Nanobody substitutions against Dictyostelium mitochondrial elongation factor Ts

The target was mitochondrial elongation factor Ts (tsfm) from Dictyostelium discoideum.

Target sequence: PTELVVQLRKKTQSPVQECKKALQASNNDMDGAIKWLLEKGKATAEKLKSRVSAEGIISVLVDSGSGKAVILEMNSETDFVSRGDIFRNLARDISKATLSNPISGGKLAENGILELDPTQVENIYPIKINITNEDGVAEEMTIKDSIVRIVSKLRENIVIRRASFIQPLNNNNNNSKSYISSYAHDSTSEKKDVGRLGSIVQFEYQGDCNNMNSLKEFANQLAIHIVSNSPSVVTVNDIPSSVLEECKNNNKNPESLYDDMVLYEQSYMYSPDHSVKQYLEILSEKLGIKNLSVKTFRRYAIGETAERV

Starting nanobody, numbered sequentially along the chain: QLQLVESGGGLVQAGGSMRLSCAASGTFSEYAMGWHRQAPGKQRELVARIMSGSTDYDDSVKGRFTISRDNTKNTVYLQMNSLKVEDTAVYYCAADEYFGYDSLEEYDYWGQGTQVTVSS

Predicted starting complex, target first:
Amino acid sequence: PTELVVQLRKKTQSPVQECKKALQASNNDMDGAIKWLLEKGKATAEKLKSRVSAEGIISVLVDSGSGKAVILEMNSETDFVSRGDIFRNLARDISKATLSNPISGGKLAENGILELDPTQVENIYPIKINITNEDGVAEEMTIKDSIVRIVSKLRENIVIRRASFIQPLNNNNNNSKSYISSYAHDSTSEKKDVGRLGSIVQFEYQGDCNNMNSLKEFANQLAIHIVSNSPSVVTVNDIPSSVLEECKNNNKNPESLYDDMVLYEQSYMYSPDHSVKQYLEILSEKLGIKNLSVKTFRRYAIGETAERV
Amino acid sequence: QLQLVESGGGLVQAGGSMRLSCAASGTFSEYAMGWHRQAPGKQRELVARIMSGSTDYDDSVKGRFTISRDNTKNTVYLQMNSLKVEDTAVYYCAADEYFGYDSLEEYDYWGQGTQVTVSS
């Protein structure tokens, strides 16, 4: 009957026609209809799983109170879907859930960023995701189940491609302070939290900052600089030996890599007469703090991993 | 049950412009809405679609047609510029709730159509 269809649609966010089919197949048993829809959604998601998903967005999220941040790439098959609010809101919810729960997996990189395994995030960490339904009430479900639901709705394969996590500072160093900034480039988003390019940046310093607004402004500007200038390492010493060896094998001076790869050696976008390293020293002195430095950063761009992986 | 009613069709000279409207009987903010067309002797084809935050167009109309919607009026529009004789068709408004599992071909709701005729 019509009332049962309305109830089922509200509970499952399934199309009216599929809700009718589910109730018919389940002899109007509500619990049976819900199970029918879930199993069909899983079958659809499995059927679509092999499709190439090269479009997508980057989601960034910082929790300043806990000193955590995440950057996440989520892919769809078309840019129609990746530009849509349903897809972008799912990415935001996944990022929020990732920050709200303890991380017990992933690979620690030398720069201190935790590289998360997307399949382990989906399967090992039953993290609840709040997705707003028709009535504006968020529903709690796992990341895996939320992706299955949205794949069923959008009829495109959706994957978490990669995610990186900045960990809270170790409290054994009580002289150091941290600040984290982020940026996502998307001309249509006021929040600057989703886009086709993104970065997260962790700063470290000592002492009491005499103007936190200036530090925050600089931190935000450096996140934009990283998106725009595409560095891969913080300092010259961080350049992988394999990259240096390849450069030598091609009869190139390793210093030719600095402007392309090394954040500290790049001309600072907002003060081009200074390198990023020089500007950090100037700002540190101006703010009355010591050793303002970039501890780590991560930059994502849609499509960069599909070519190299 | 969502009902869709198209309006704004008619006769126009090549190079001209026309705006189609599709009024819905209820809230459609969670739907993908689209315009399809069927020329004489041809199969119905997608022209443009819109959902919250995103639009998409058939290659033959990119740059000439614009889909938009007004959720407060429950209305979807198709602005058609630089019209060609090839654009002559019956234009249908359609809605798709995204929750169908089997096919993008199965739209939940269709309008009755409005004729657009482009003369040379």

Every structure and change in binding described here was computed, and none was measured.

Mutant 1, M51V+E97W+L104D, was predicted to bind far more weakly than the starting nanobody, which remained the running best. In the parent, Met51 in CDR2 lay against target Phe80 and Val81. Glu97 in CDR3 formed a salt bridge with target Arg9 and a hydrogen bond to the Val16 backbone, while binder Leu104 had no stable contact. The mutant could not be placed reliably. Shortening the methionine and losing the carboxylate were both plausible costs, but could not be separated.

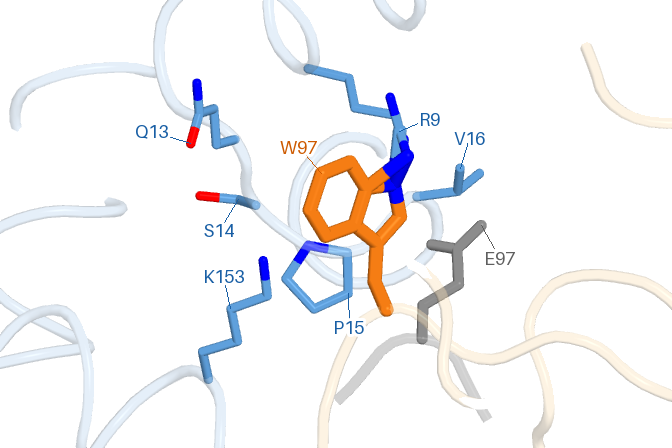
E97W, with the old side chain in gray, the new one in orange, and target residues including Arg9, Pro15 and Val16 in blue. The close-ups each come from a single predicted structure, whose polar contacts are dashed; only those that persist from model to model count as bonds in the text.

Mutant 2, G53N+S54V+F99Q+Y101Q, was computed to be unfavorable and was dropped. Ser54 in CDR2 had hydrogen bonded to target Arg83 and the Phe80 backbone, with binder Gly53 just grazing the surface alongside. In CDR3, Phe99 had rested on target Lys153, and Tyr101 had no consistent partner. No dependable pose emerged. Valine lacks serine's hydroxyl, which offered one possible explanation among the four substitutions.

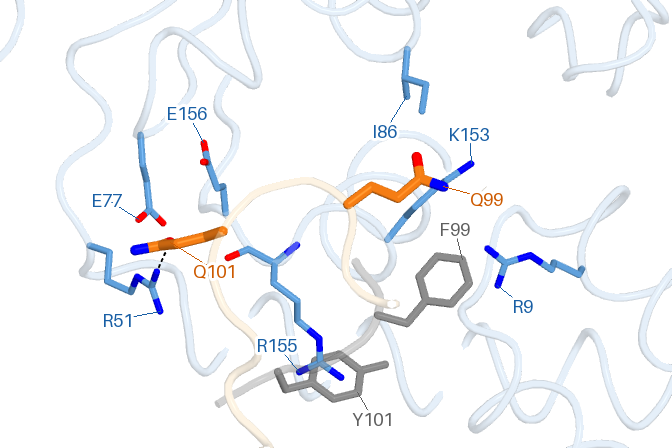
F99Q+Y101Q, with the old binder laid onto the new pose, near target Arg51, Glu77, Lys153 and Arg155.

For mutant 3, M51F+D96G, predicted binding was weaker, and the starting sequence stayed in place. Binder Phe51 kept target Phe80 and exchanged Val81 for Ile86, Lys153 and Leu154. The nanobody shifted, and its Ser52 traded a hydrogen bond to the target Asp85 side chain for bonds to the Asp85 and Ile86 backbone. Position 96 in CDR3 had no lasting contact in either form. The contacts did not clearly explain the loss.

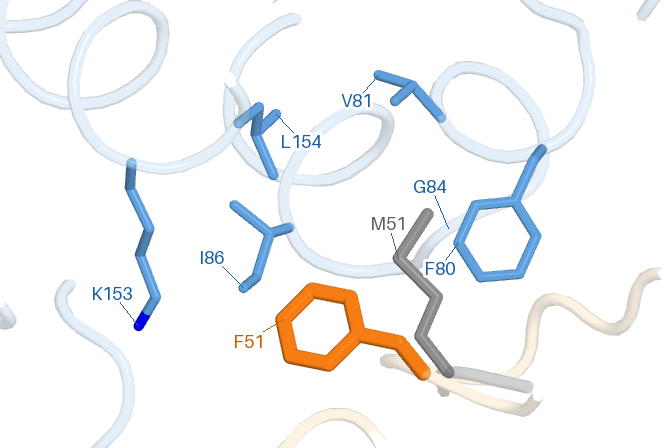
M51F among target Phe80, Val81, Ile86, Lys153 and Leu154.

Mutant 4, D96G+Y107W, was computed to be strongly unfavorable and was discarded. Neither CDR3 position had steadily touched the target, and the mutant had no trustworthy pose. An indirect effect on the shape of the loop was possible, but the contacts gave no answer.

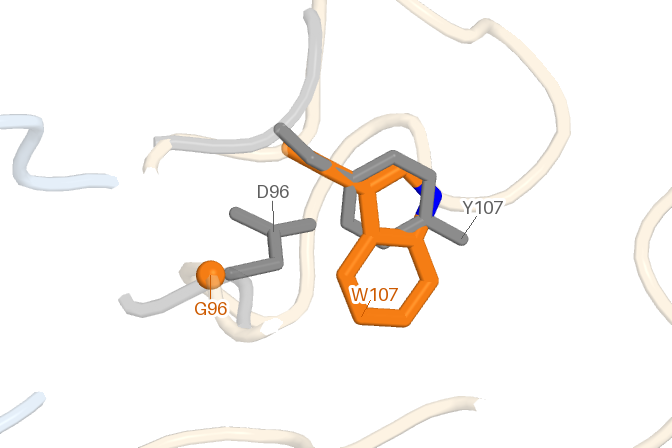
D96G+Y107W, with the old binder laid onto the new pose and no target residue near enough to draw.

Mutant 5, A32V+D96G+L104G+E105Y, was predicted to bind more tightly and became the running best. Val32 in CDR1 reached target Phe80, which the smaller alanine had not. The three CDR3 positions made no stable contact before or after, although removing two negative charges and adding two glycines could have altered how the loop settled. No single substitution could be credited. D96G had now appeared in two losses and a gain, so it did not decide the outcome by itself.

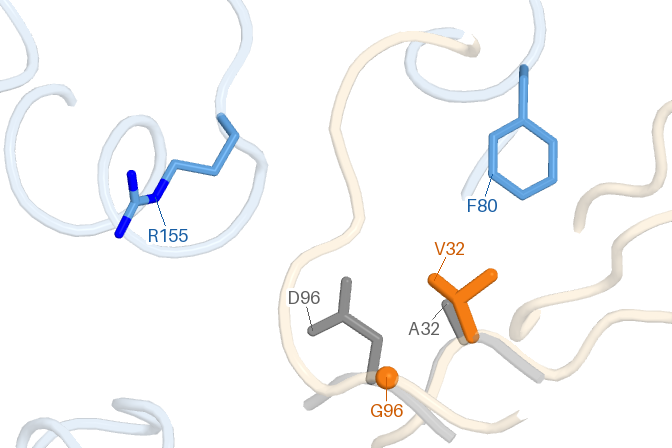
A32V+D96G, shown with target Phe80 and Arg155.

With V32A+Y105W, mutant 6, predicted binding was about unchanged, and mutant 5 was retained. Restoring binder Ala32 removed its contact with target Phe80, and neither aromatic residue at binder position 105 engaged the target. This suggested that the valine contact mattered little, unless the tryptophan had compensated indirectly.

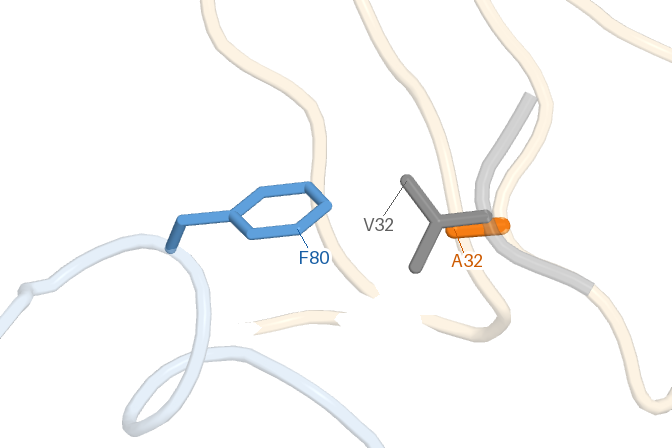
V32A beside target Phe80.

Mutant 7, V32A+Y101R, was computed to be favorable and was carried forward as the running best. In mutant 5, binder Tyr101 had leaned on target Arg51. Arg101 instead formed a salt bridge with target Glu77, lay against Thr78 and hydrogen bonded through its backbone to Glu156. Binder position 32 again lost target Phe80. Since V32A had also been in the neutral mutant 6, the likelier source of the gain was the positive charge placed beside an acidic patch.

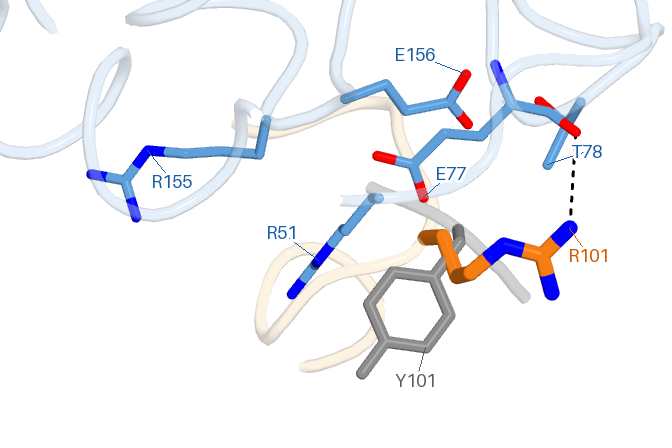
Y101R with target Arg51, Glu77, Thr78 and Glu156.

Predicted binding was much weaker for mutant 8, M51Y+R101Y, which was set aside. Binder Tyr51 contacted target Phe80, Ile86 and Leu154 and hydrogen bonded to Lys153, while binder Ser52 switched from the target Asp85 side chain to the nearby backbone. Binder Tyr101 touched target Thr78 and Glu156 but could not replace the Glu77 salt bridge. Losing that bridge may have contributed, and the broader contacts at position 51 did not rescue the pair.

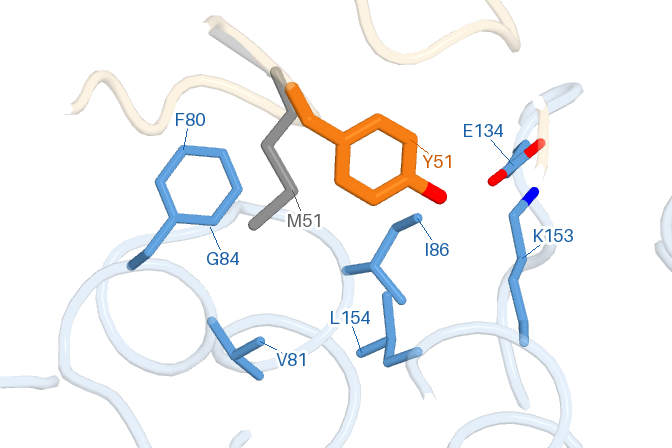
M51Y surrounded by target Phe80, Val81, Ile86, Lys153 and Leu154.

Mutant 9 combined S54T+R101Y and was predicted to bind far more weakly than mutant 7. It could not be positioned with confidence and was not kept. Binder Ser54 had fitted against target Phe80 and Arg83, bonding to the Phe80 backbone. Threonine keeps the hydroxyl but, like the earlier valine, branches close to the main chain, so crowding was a reasonable guess. The simultaneous removal of binder Arg101 left that uncertain.

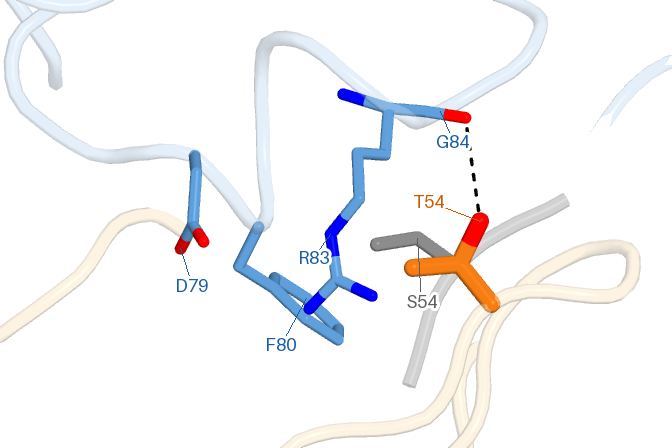
S54T next to target Asp79, Phe80, Arg83 and Gly84.

In mutant 10, M51F+R101Y+Y105W was computed to be unfavorable, leaving the running best as it was. The pose moved, bringing binder Tyr98, Tyr101 and Trp105 onto target Phe80. Binder Arg49 and position 51 both left that ring, with Phe51 lying on target Lys153 and Leu154 instead. Binder Glu30 changed salt bridge partners from target Arg9 to Lys153. The new aromatic packing apparently fell short of repaying the losses, which included the bonds to the target Glu77 and Asp85 side chains.

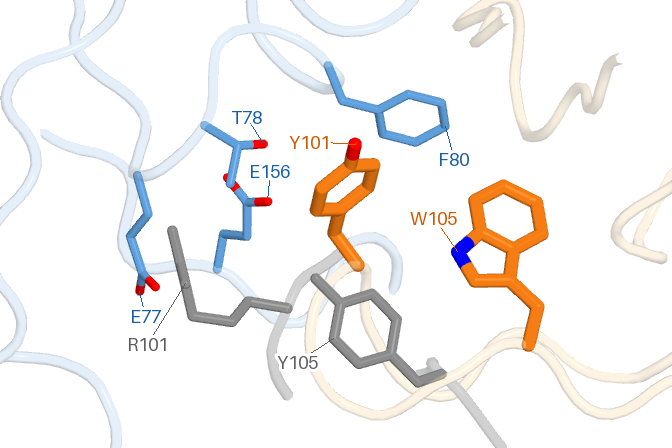
R101Y+Y105W with target Glu77, Thr78, Phe80 and Glu156.

Mutant 11, M51F+F99L+R101Y, was predicted to bind about as tightly as mutant 7 and did not replace it. In a shifted pose, binder Phe51 touched target Phe80 and Leu154, and Tyr101 gave up the arginine's salt bridge while contacting target Thr78 and Phe80. Binder Phe99 had sat on target Lys153 and Leu154, whereas Leu99 only brushed Arg155. Every earlier mutant with a ring at position 51 had kept Phe99 and lost ground, hinting that the two rings competed for the same surface.

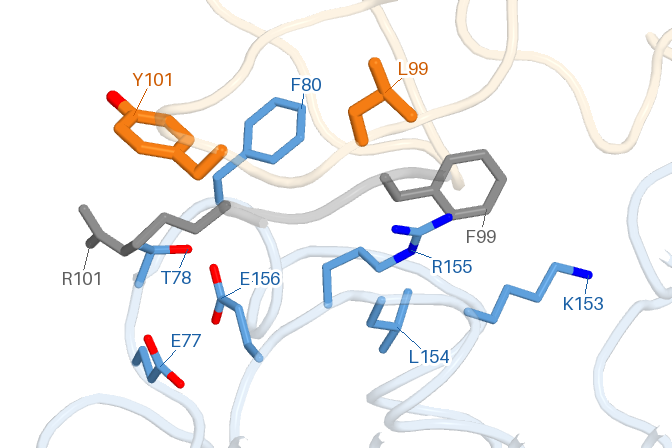
R101Y+F99L near target Thr78, Phe80, Lys153, Leu154 and Arg155.

For mutant 12, M51Y+F99M+R101Y+D102N+Y105W, predicted binding was stronger, and all five substitutions passed into the running best. The pose shifted so that binder Tyr51, Tyr101 and Trp105 all met target Phe80, while binder Arg49 left it. Tyr51 also reached target Ile86, and binder Ser52 moved its hydrogen bonding from the target Asp85 side chain to the Asp85 and Ile86 backbone. Binder Met99 lay along target Arg155. Two salt bridges disappeared, from binder Arg101 to target Glu77 and from binder Asp102 to target Arg51, and Asn102 only skimmed target Thr78.

Aromatic packing around Phe80 seemed to outweigh those charge pairs. The contrast with mutant 8, which shared M51Y+R101Y, showed that some part of F99M+D102N+Y105W made the difference. A flexible methionine leaving room for Tyr51 fitted the earlier pattern, but was never tested alone.

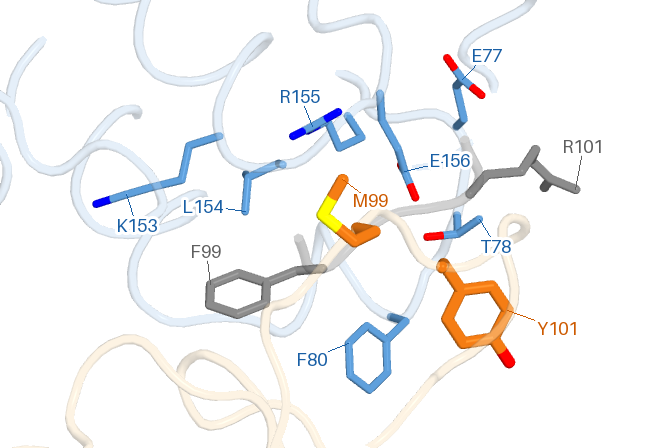
R101Y+F99M near target Glu77, Thr78, Phe80, Leu154 and Arg155.

Mutant 13, E30D+Y51F, was computed to be roughly neutral and was not adopted. Asp30 in CDR1 kept the salt bridge to target Arg9, added one to Lys153 and bonded to the Val16 backbone, though it remained near the like charge of Glu134. Binder Phe51 retained target Phe80 and Ile86 and added Leu154, while binder Glu97 paired with target Arg155 and left Pro15. The added contacts brought no clear predicted benefit, and the tyrosine hydroxyl appeared dispensable in this combination.

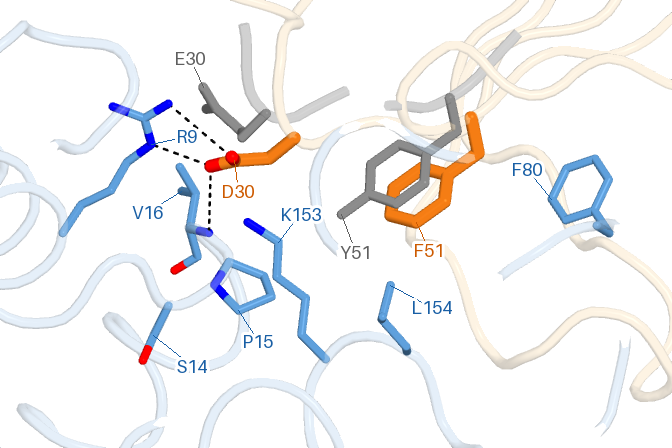
E30D+Y51F with target Arg9, Pro15, Val16, Phe80, Lys153 and Leu154.

Mutant 14, G100Q, was predicted to bind far more weakly and was rejected. Gly100 in CDR3 had made only glancing contact with target Leu154 and Arg155, and the mutant yielded no reliable pose. As the only substitution, it accounted for the loss. Glycine probably allowed a backbone turn or a close approach that glutamine could not.

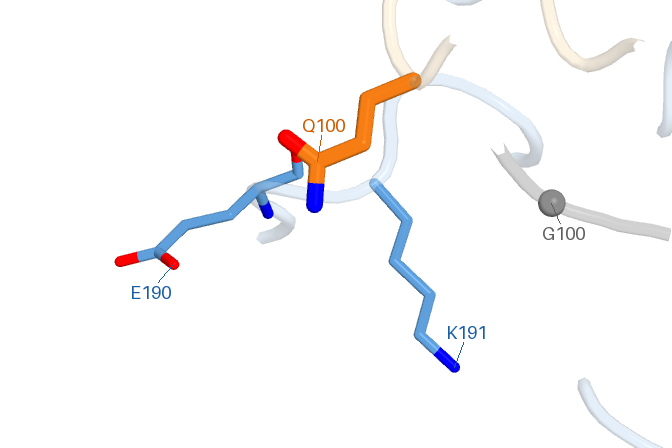
G100Q, with the old binder laid onto the new pose, near target Glu190 and Lys191.

The best design overall was mutant 12, which differed from the start by M51Y+D96G+F99M+D102N+L104G+E105W. Its predicted binding was far stronger than that of the starting nanobody, and its interface was modelled with moderate confidence.

Final sequence: QLQLVESGGGLVQAGGSMRLSCAASGTFSEYAMGWHRQAPGKQRELVARIYSGSTDYDDSVKGRFTISRDNTKNTVYLQMNSLKVEDTAVYYCAAGEYMGYNSGWEYDYWGQGTQVTVSS

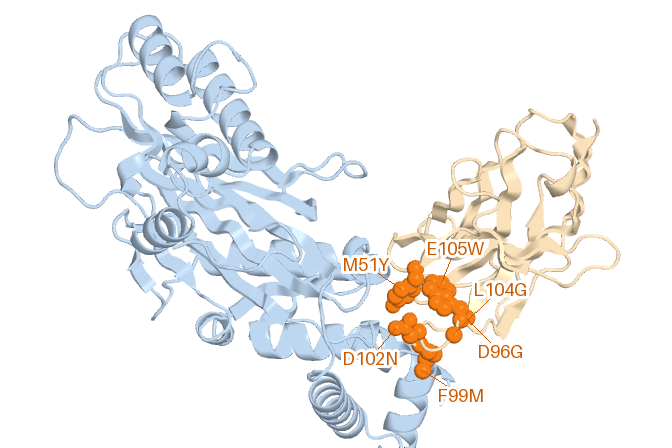
The final complex, with the target in pale blue, the binder in pale orange and side chains that differ from the start as orange spheres.

Taken together, the predictions favored a binder that surrounded target Phe80 with aromatic side chains, at binder positions 51, 98, 101 and 105. A ring at 51 fared best alongside a flexible, nonaromatic residue at 99, while arginine at 101, facing target Glu77, was a useful alternative when Met51 and Phe99 were present. The favored designs kept small polar serines at 52 and 54 for hydrogen bonds to the target stretch from Phe80 to Ile86. They also kept acidic residues at 30 and 97, which ended up facing target Arg9 and the Val16 and Gln17 backbone, respectively.

The clearest thing to avoid was replacing binder Gly100 with a larger residue such as glutamine. Less certainly, because each came with other substitutions, the predictions disfavored branched side chains at 54, a ring at 51 together with Phe99, valine at 51, and tryptophan at 97 or 107.